Scientist: The target is an acylphosphatase from Bacteroidota.

Target sequence: MKTVRLIIKGKVQGVFYRATAKDVADLTGVKGWVKNLPDNNVEITATATEETLQKFINWCKQGPPKARVDDVIVEELDLEEFNGFRIIR

Starting nanobody sequence: EVQLVESGGGLVQTGDSLRLSCAASGSSFASFFAAWFRQAPGKQRELVARVTFGESPEYADFAKVRFTISRDTAKQTVYLQMSSLRPEDTAVYYCAVVDGFKLYWGQGTQVTVSS

Computed backbone of the complex, before any changes:
């Protein structure tokens, strides 16, 4: 189990990125949260097995159909447990 | 490209059982995460159950006792066996998969449970 912070750069707000990320996280078993940042990027904190996180990160690099993902910055954090995956406003 | 076709929904009475099927075409299920979601009128879509290749299934709390997810890799099909159905189980049930790059949804199958 690992925890990562992801910064999703590009045209990623107003394109259902957060809602779709929650569906993917629920489907794959990723726990954590997603929020929009003031700089128009998206931030995710995600906890799962390393194998599941790599698959989740691969999805994050694509995003939903209307998104344009320019970069995904990955930072490993100290392990943190979450109850489900939430959208934070 | 993956296409998902749900079937097995319908109108049933409280206490009945129903088995939903989700058949995949286009790509192999062998490496997919697969799940059932449901959406009742006026509510947000919610996870019912999920299965990954080689791991035990996981269930939402409301489903743990009454519902069983399974897969048949040879038929490229995921099932949801629902028993002891209640009116609050009335919803459109959706199959979903992730192939490592894209999230795919079926069109949904309606389950209606009458009193």
């Amino acid at each position: 189990m690992k925890t990562v912070r992801l910064i999703i750069k590009g045209k990623v707000q107003g394109v259902f990125y957060r809602a779709t990320a929650k569906d993917v996280a629920d489907l794959t078993g990723v726990k954590g949260w997603v929020k929009n940042l003031p700089d128009n990027n998206v931030e995710i904190t995600a906890t799962a097995t390393e194998e599941t996180l790599q698959k989740f990160i691969n999805w994050c690099k694509q995003g939903p159909p209307k998104a344009r993902v320019d970069d995904v910055i990955v930072e490993e954090l100290d392990l943190e447990e979450f109850n489900g995956f939430r959208i934070i406003r | 490209e993956v296409q998902l076709v749900e079937s097995g929904g319908g109108l049933v009475q409280t206490g009945d059982s129903l088995r939903l099927s989700c058949a995949a075409s286009g790509s192999s299920f062998a490496s997919f995460f697969a799940a059932w979601f449901r959406q009742a009128p006026g509510k947000q879509r919610e996870l019912v159950a999920r299965v990954t290749f080689g791991e035990s299934p996981e269930y939402a709390d409301f489903a743990k006792v009454r519902f069983t997810i399974s897969r048949d890799t040879a038929k490229q099909t995921v099932y949801l066996q629902m028993s002891s159905l209640r009116p609050e189980d009335t919803a459109v049930y959706y199959c979903a998969v992730v192939d490592g790059f894209k999230l795919y949804w079926g069109q949904g199958t309606q389950v209606t449970v009458s009193s």

Colleague: The structures and binding effects, however believable, are all predictions rather than measurements.

Scientist: Numbering sequentially along each chain, the first design makes two swaps in the binder, E58S in CDR2 and K102R in CDR3. What happens?

Colleague: Together they are predicted to boost binding, so this becomes the running best. The binder's E58 grazes the target's K31, whereas serine there has no lasting contact. At 102, lysine brushes the target's W59, and arginine brushes P65 as well. Arginine's flat guanidinium group may suit those rings, but the contacts are faint and neither swap can be credited separately.

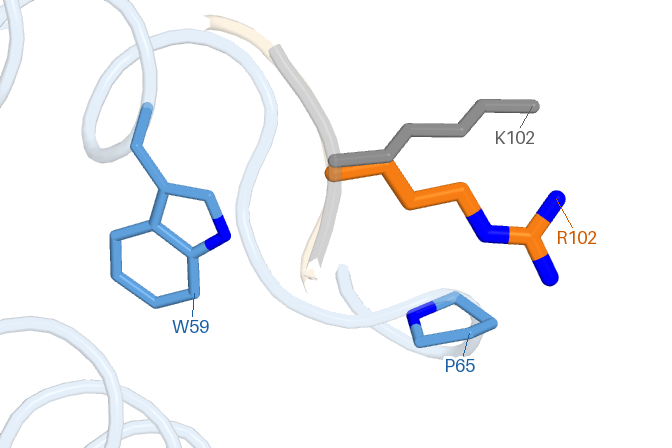
K102R is shown near the target's W59 and P65, with the old side chain gray, the new one orange and target residues blue. These views use one predicted model apiece and draw its polar contacts as dashes; the text counts only contacts that most of the models share.

Scientist: With both carried forward, what about F101S in CDR3?

Colleague: Predicted binding is essentially unchanged, and the running best keeps F101. The phenylalanine only skims the target's W59 and Q62, while serine rests against Q62. The large ring seems to add little here that a small polar side chain cannot supply.

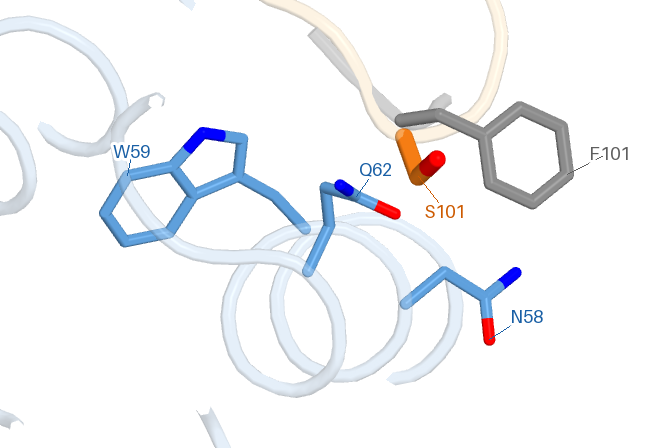
F101S is shown with the target's N58, W59 and Q62.

Scientist: How does A96M, at the base of CDR3, fare?

Colleague: It is predicted to weaken binding sharply. Alanine lies just within reach of the target's L27, and with methionine the binder has no reliable placement on the target. That leaves no new contacts to read, but there is probably too little room for a long side chain.

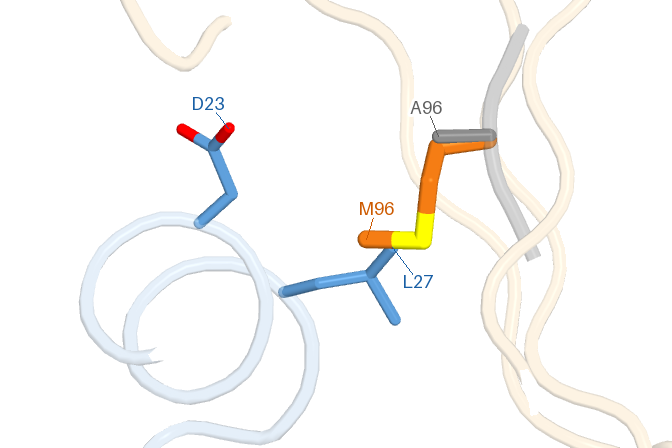
A96M is laid onto the earlier design's pose, beside the target's D23 and L27.

Scientist: Suppose F33W in CDR1 is combined with R50P in CDR2.

Colleague: That design is predicted to diminish binding. Tryptophan keeps the phenylalanine's contacts with the target's L27, T28 and K55. However, the binder's R50 lies along the target's L27, T28 and G29, where a helix runs into a loop, and proline retains only a glancing contact with L27. The binder's L47 gains contact with the target's D26, without rescuing the design. Losing arginine's reach is a plausible cause, though the tryptophan could share the blame.

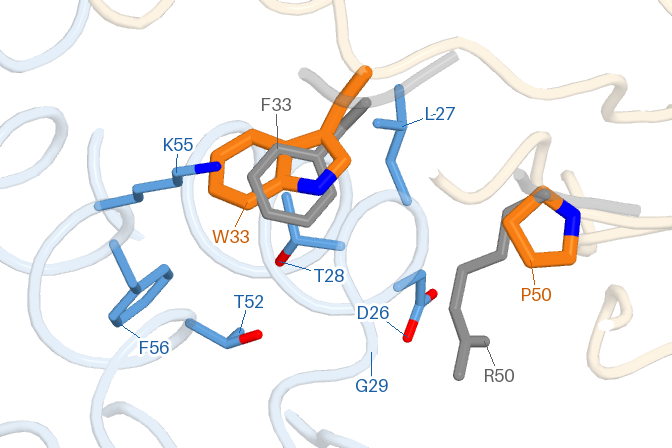
F33W and R50P are shown with target residues including D26, L27, T28, G29 and K55.

Scientist: And a single swap at 33, F33L?

Colleague: Binding is predicted to weaken greatly. Phenylalanine spans the target's L27, T28 and K55, while the leucine design yields no trustworthy complex. Leucine is also hydrophobic, so the position may need the breadth of an aromatic ring. That would fit tryptophan's ability to hold the same contacts.

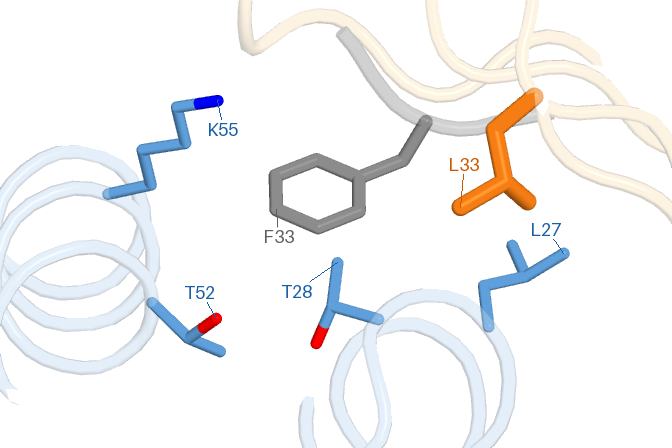
F33L appears among the target's L27, T28, T52 and K55.

Scientist: Back in CDR3, what does L103I do?

Colleague: It is predicted to diminish binding severely. The binder's L103 sits against V24 on a target helix, and with isoleucine the binding arrangement becomes uncertain. The two side chains have the same size, but isoleucine branches closer to the backbone, which suggests that shape matters at this spot.

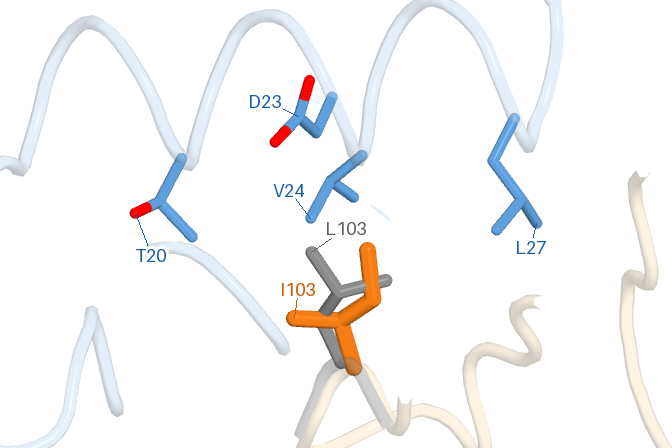
L103I is shown beside the target's T20, D23, V24 and L27.

Scientist: Methionine is unbranched. How about L103M?

Colleague: This too is predicted to weaken binding by a wide margin. No dependable arrangement replaces the one that puts leucine on the target's V24. Branching near the backbone therefore cannot be the whole explanation. Leucine's forked tip may fill the space in a way that a longer, more flexible chain does not.

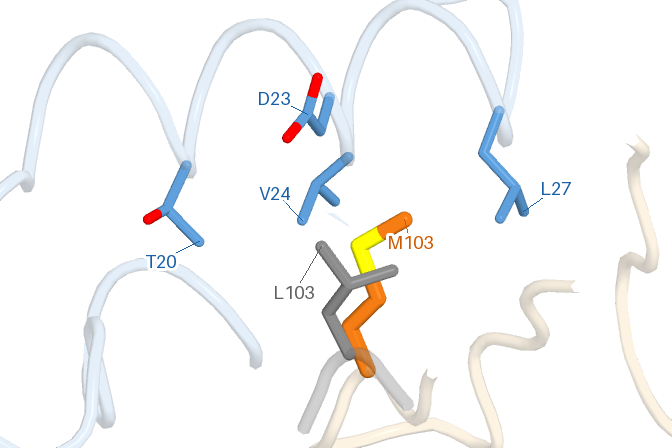
L103M is shown with the target's T20, D23, V24 and L27.

Scientist: What comes of A35I in CDR1?

Colleague: The swap is predicted to diminish binding drastically. Alanine's methyl group meets the target's L27 directly, and the isoleucine design cannot be placed with confidence. Because the binder's F33, F37, R50 and V98 also surround that leucine, I read A35 as the floor of a pocket. Extra bulk there would take up the space the target needs.

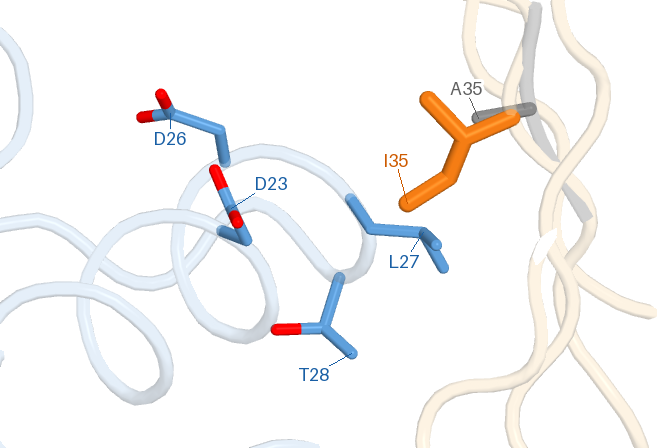
A35I is laid onto the earlier design's pose, with the target's D23, D26, L27 and T28.

Scientist: And G100A, which adds a methyl group within CDR3?

Colleague: That is predicted to weaken binding. The glycine forms a hydrogen bond between its own backbone and that of the target's W59, whereas alanine has no persistent contact. Glycine can adopt backbone angles that other residues find costly, so it may let the loop bend into position for that bond.

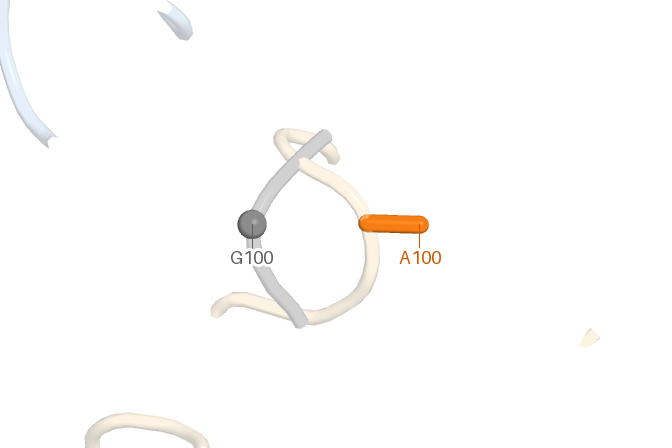
G100A is shown with the old binder laid onto the new pose and no target residue close enough to draw.

Scientist: What if position 103 takes a polar residue, with L103T?

Colleague: Binding is predicted to diminish steeply. Leucine's fit against the target's V24 again gives way to an unresolved complex. Threonine is shorter and would bring a hydroxyl to a nonpolar contact. Taken with isoleucine and methionine, it points to a need for leucine's particular shape.

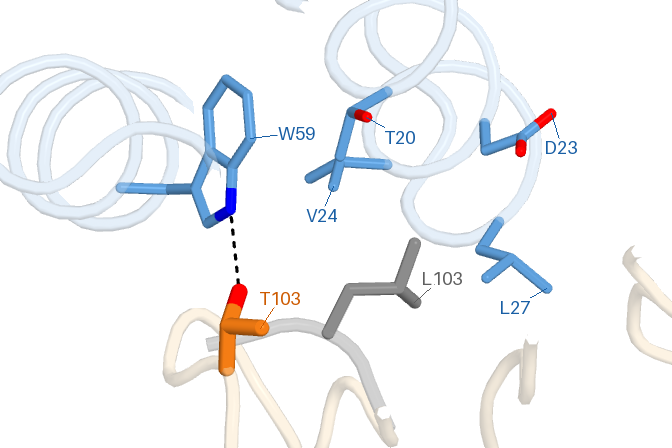
L103T appears with the target's T20, D23, V24, L27 and W59.

Scientist: Another design pairs F32Y in CDR1 with V98P in CDR3. What is the result?

Colleague: The pair is predicted to weaken binding greatly. The binder's F32 has no stable contact to begin with, while V98 nestles against the target's V24 and L27. After the swaps, no convincing bound arrangement emerges. I suspect the proline, which removes a backbone hydrogen bond donor and constrains the chain at a contact site, but this design does not isolate it.

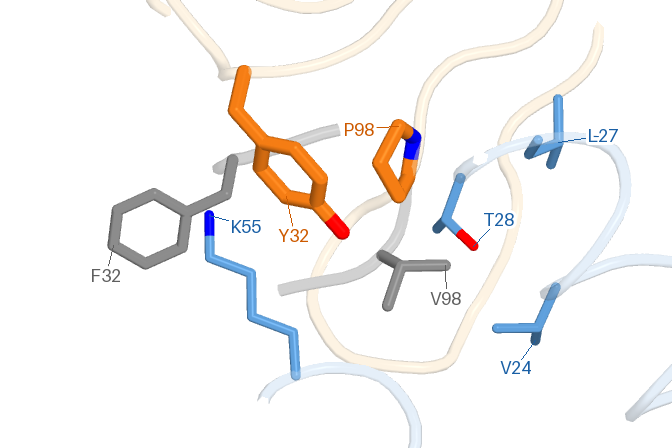
V98P and F32Y are shown with the target's V24, L27, T28 and K55.

Scientist: How does an aromatic residue do at 35, with A35W?

Colleague: It is predicted to diminish binding heavily. Where alanine accommodates the target's L27, tryptophan leaves the binder without a credible position. Both larger residues fare alike, which supports the idea that this site has to stay small.

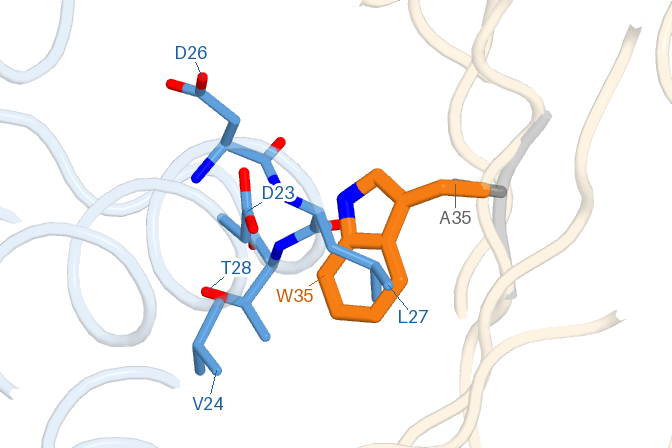
A35W is laid onto the earlier design's pose, near the target's D23, V24, D26, L27 and T28.

Scientist: And tryptophan in CDR2, as R50W?

Colleague: R50W is predicted to weaken binding. Arginine covers the target's L27, T28 and G29, while tryptophan leans on T28 and K55, with the binder sitting differently on the target. Both designs that replace this arginine lose the G29 contact, so a long, flexible side chain may follow the end of the helix better than a rigid ring.

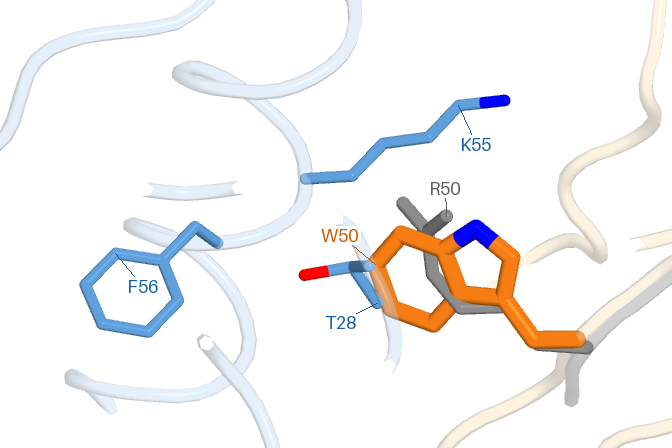
R50W is shown with the old binder laid onto the new pose, beside the target's T28, K55 and F56.

Scientist: What does a smaller side chain do at 98, with V98A?

Colleague: Binding is predicted to weaken sharply. Valine bridges the target's V24 and L27, and the alanine design has no well-defined complex. Removing two methyl groups probably leaves a gap in the hydrophobic center of the interface.

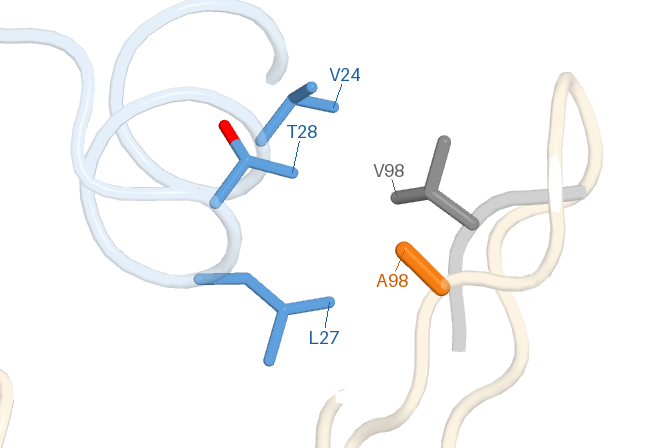
V98A is shown facing the target's V24, L27 and T28.

Scientist: And a larger one, V98L?

Colleague: That swap is predicted to strengthen binding, and it joins the running best. Leucine keeps the contact with the target's V24 and trades L27 for W59, while the binder's framework residue L47 comes to rest on the target's D26. The extra length seems to let it link hydrophobic residues on two helical stretches of the target.

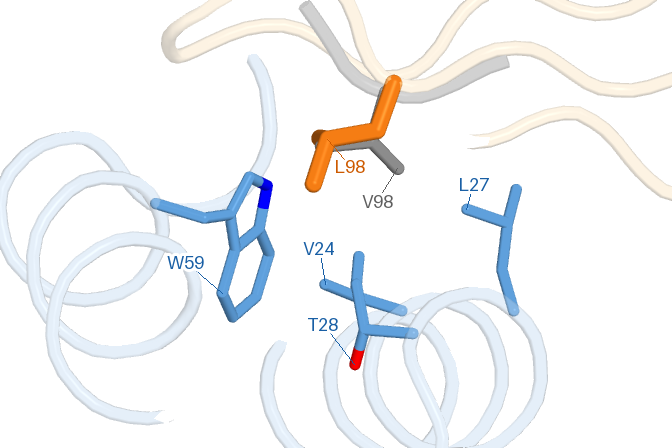
V98L appears with the target's V24, L27, T28 and W59.

Scientist: With L98 in place, what does F101S do?

Colleague: Now it is predicted to boost binding, and the running best takes it on. Phenylalanine lies against the target's Q62, while serine makes light contact with N58, W59 and Q62. A small polar residue may suit that partly polar edge once L98 reaches W59, though such faint contacts do not fully explain the gain. The same swap is neutral alongside V98, so its value depends on its surroundings.

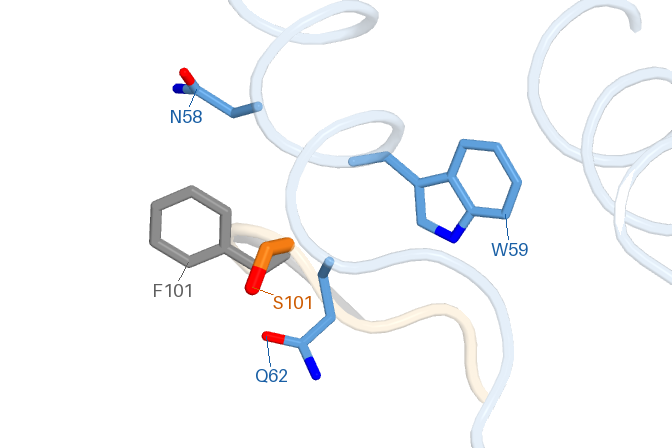
F101S is shown near the target's N58, W59 and Q62.

Scientist: What about F32A in CDR1 together with L98V, which restores the valine?

Colleague: The combination is predicted to diminish binding, so F32 and L98 stay. Neither phenylalanine nor alanine at 32 engages the target consistently. Valine at 98 returns to the target's V24 and L27 and gives up W59. That agrees with the earlier preference for leucine, although an indirect effect of F32A cannot be excluded.

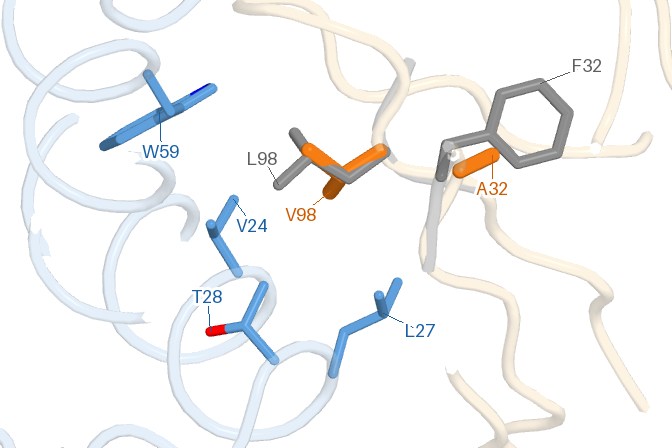
L98V and F32A are shown with the target's V24, L27, T28 and W59.

Scientist: How does T52S, in the binder's CDR2, turn out?

Colleague: It is predicted to strengthen binding and is kept. Neither threonine nor serine holds a contact with the target, but the binder's nearby R50 recovers a hydrogen bond to the backbone of the target's T28, also present in the starting design. Dropping the methyl group may let CDR2 settle so that the arginine is better aligned.

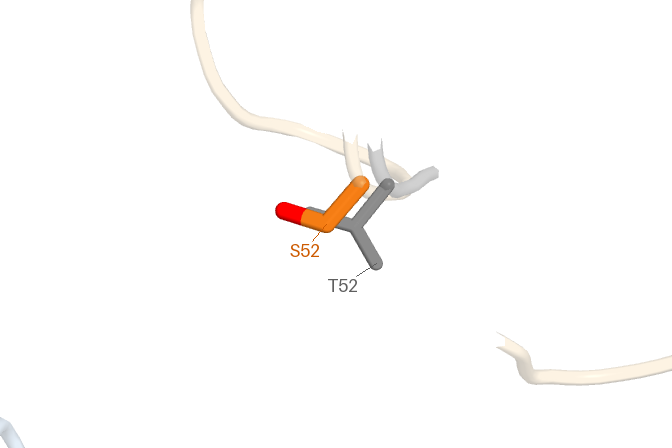
The binder's T52S swap is shown with no target residue close enough to draw.

Scientist: Which design is best overall?

Colleague: The one carrying E58S, K102R, V98L, F101S and T52S. Together these are predicted to boost binding greatly over the start, and the interface is modelled with confidence.

Final sequence: EVQLVESGGGLVQTGDSLRLSCAASGSSFASFFAAWFRQAPGKQRELVARVSFGESPSYADFAKVRFTISRDTAKQTVYLQMSSLRPEDTAVYYCAVLDGSRLYWGQGTQVTVSS

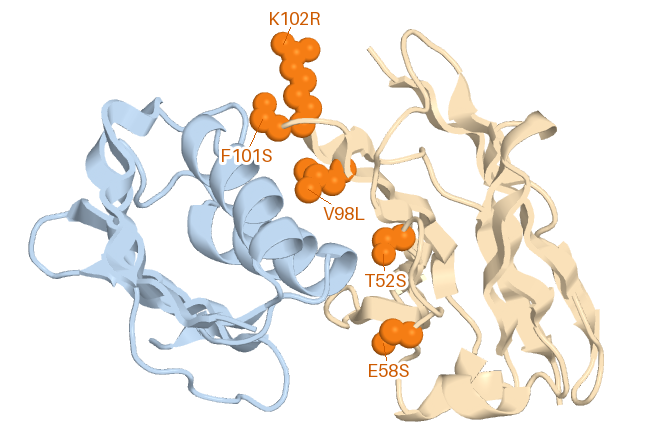
The whole final complex is shown with the target pale blue, the binder pale orange and the side chains that differ from the start as orange spheres.

Scientist: So what does this target want from a binder?

Colleague: The predictions favor a closely fitted hydrophobic surface around the target's V24 and L27, extending to W59. On the binder, that means an aromatic F33 across the target's L27, T28, T52 and K55, a small A35 leaving room for L27, leucine at 98 reaching V24 and W59, and leucine at 103 against V24.

Around that center, they favor the binder's R50 bonding to the target's T28 backbone, a flexible glycine at 100, serine at 52 and, once L98 is present, serine at 101. The binder's framework also takes part: R45 forms a salt bridge with the target's D23, W105 lies against that same aspartate, and F37 and L47 meet the target's D26. No swap tests those framework positions, so their importance is less certain.

The predictions argue against bulk at binder positions 35 and 96, shrinking 98, losing the ring at 33, and replacing R50 or G100. At 103, even close chemical relatives of leucine are disfavored, which suggests that this target asks for the proper shape as well as hydrophobicity.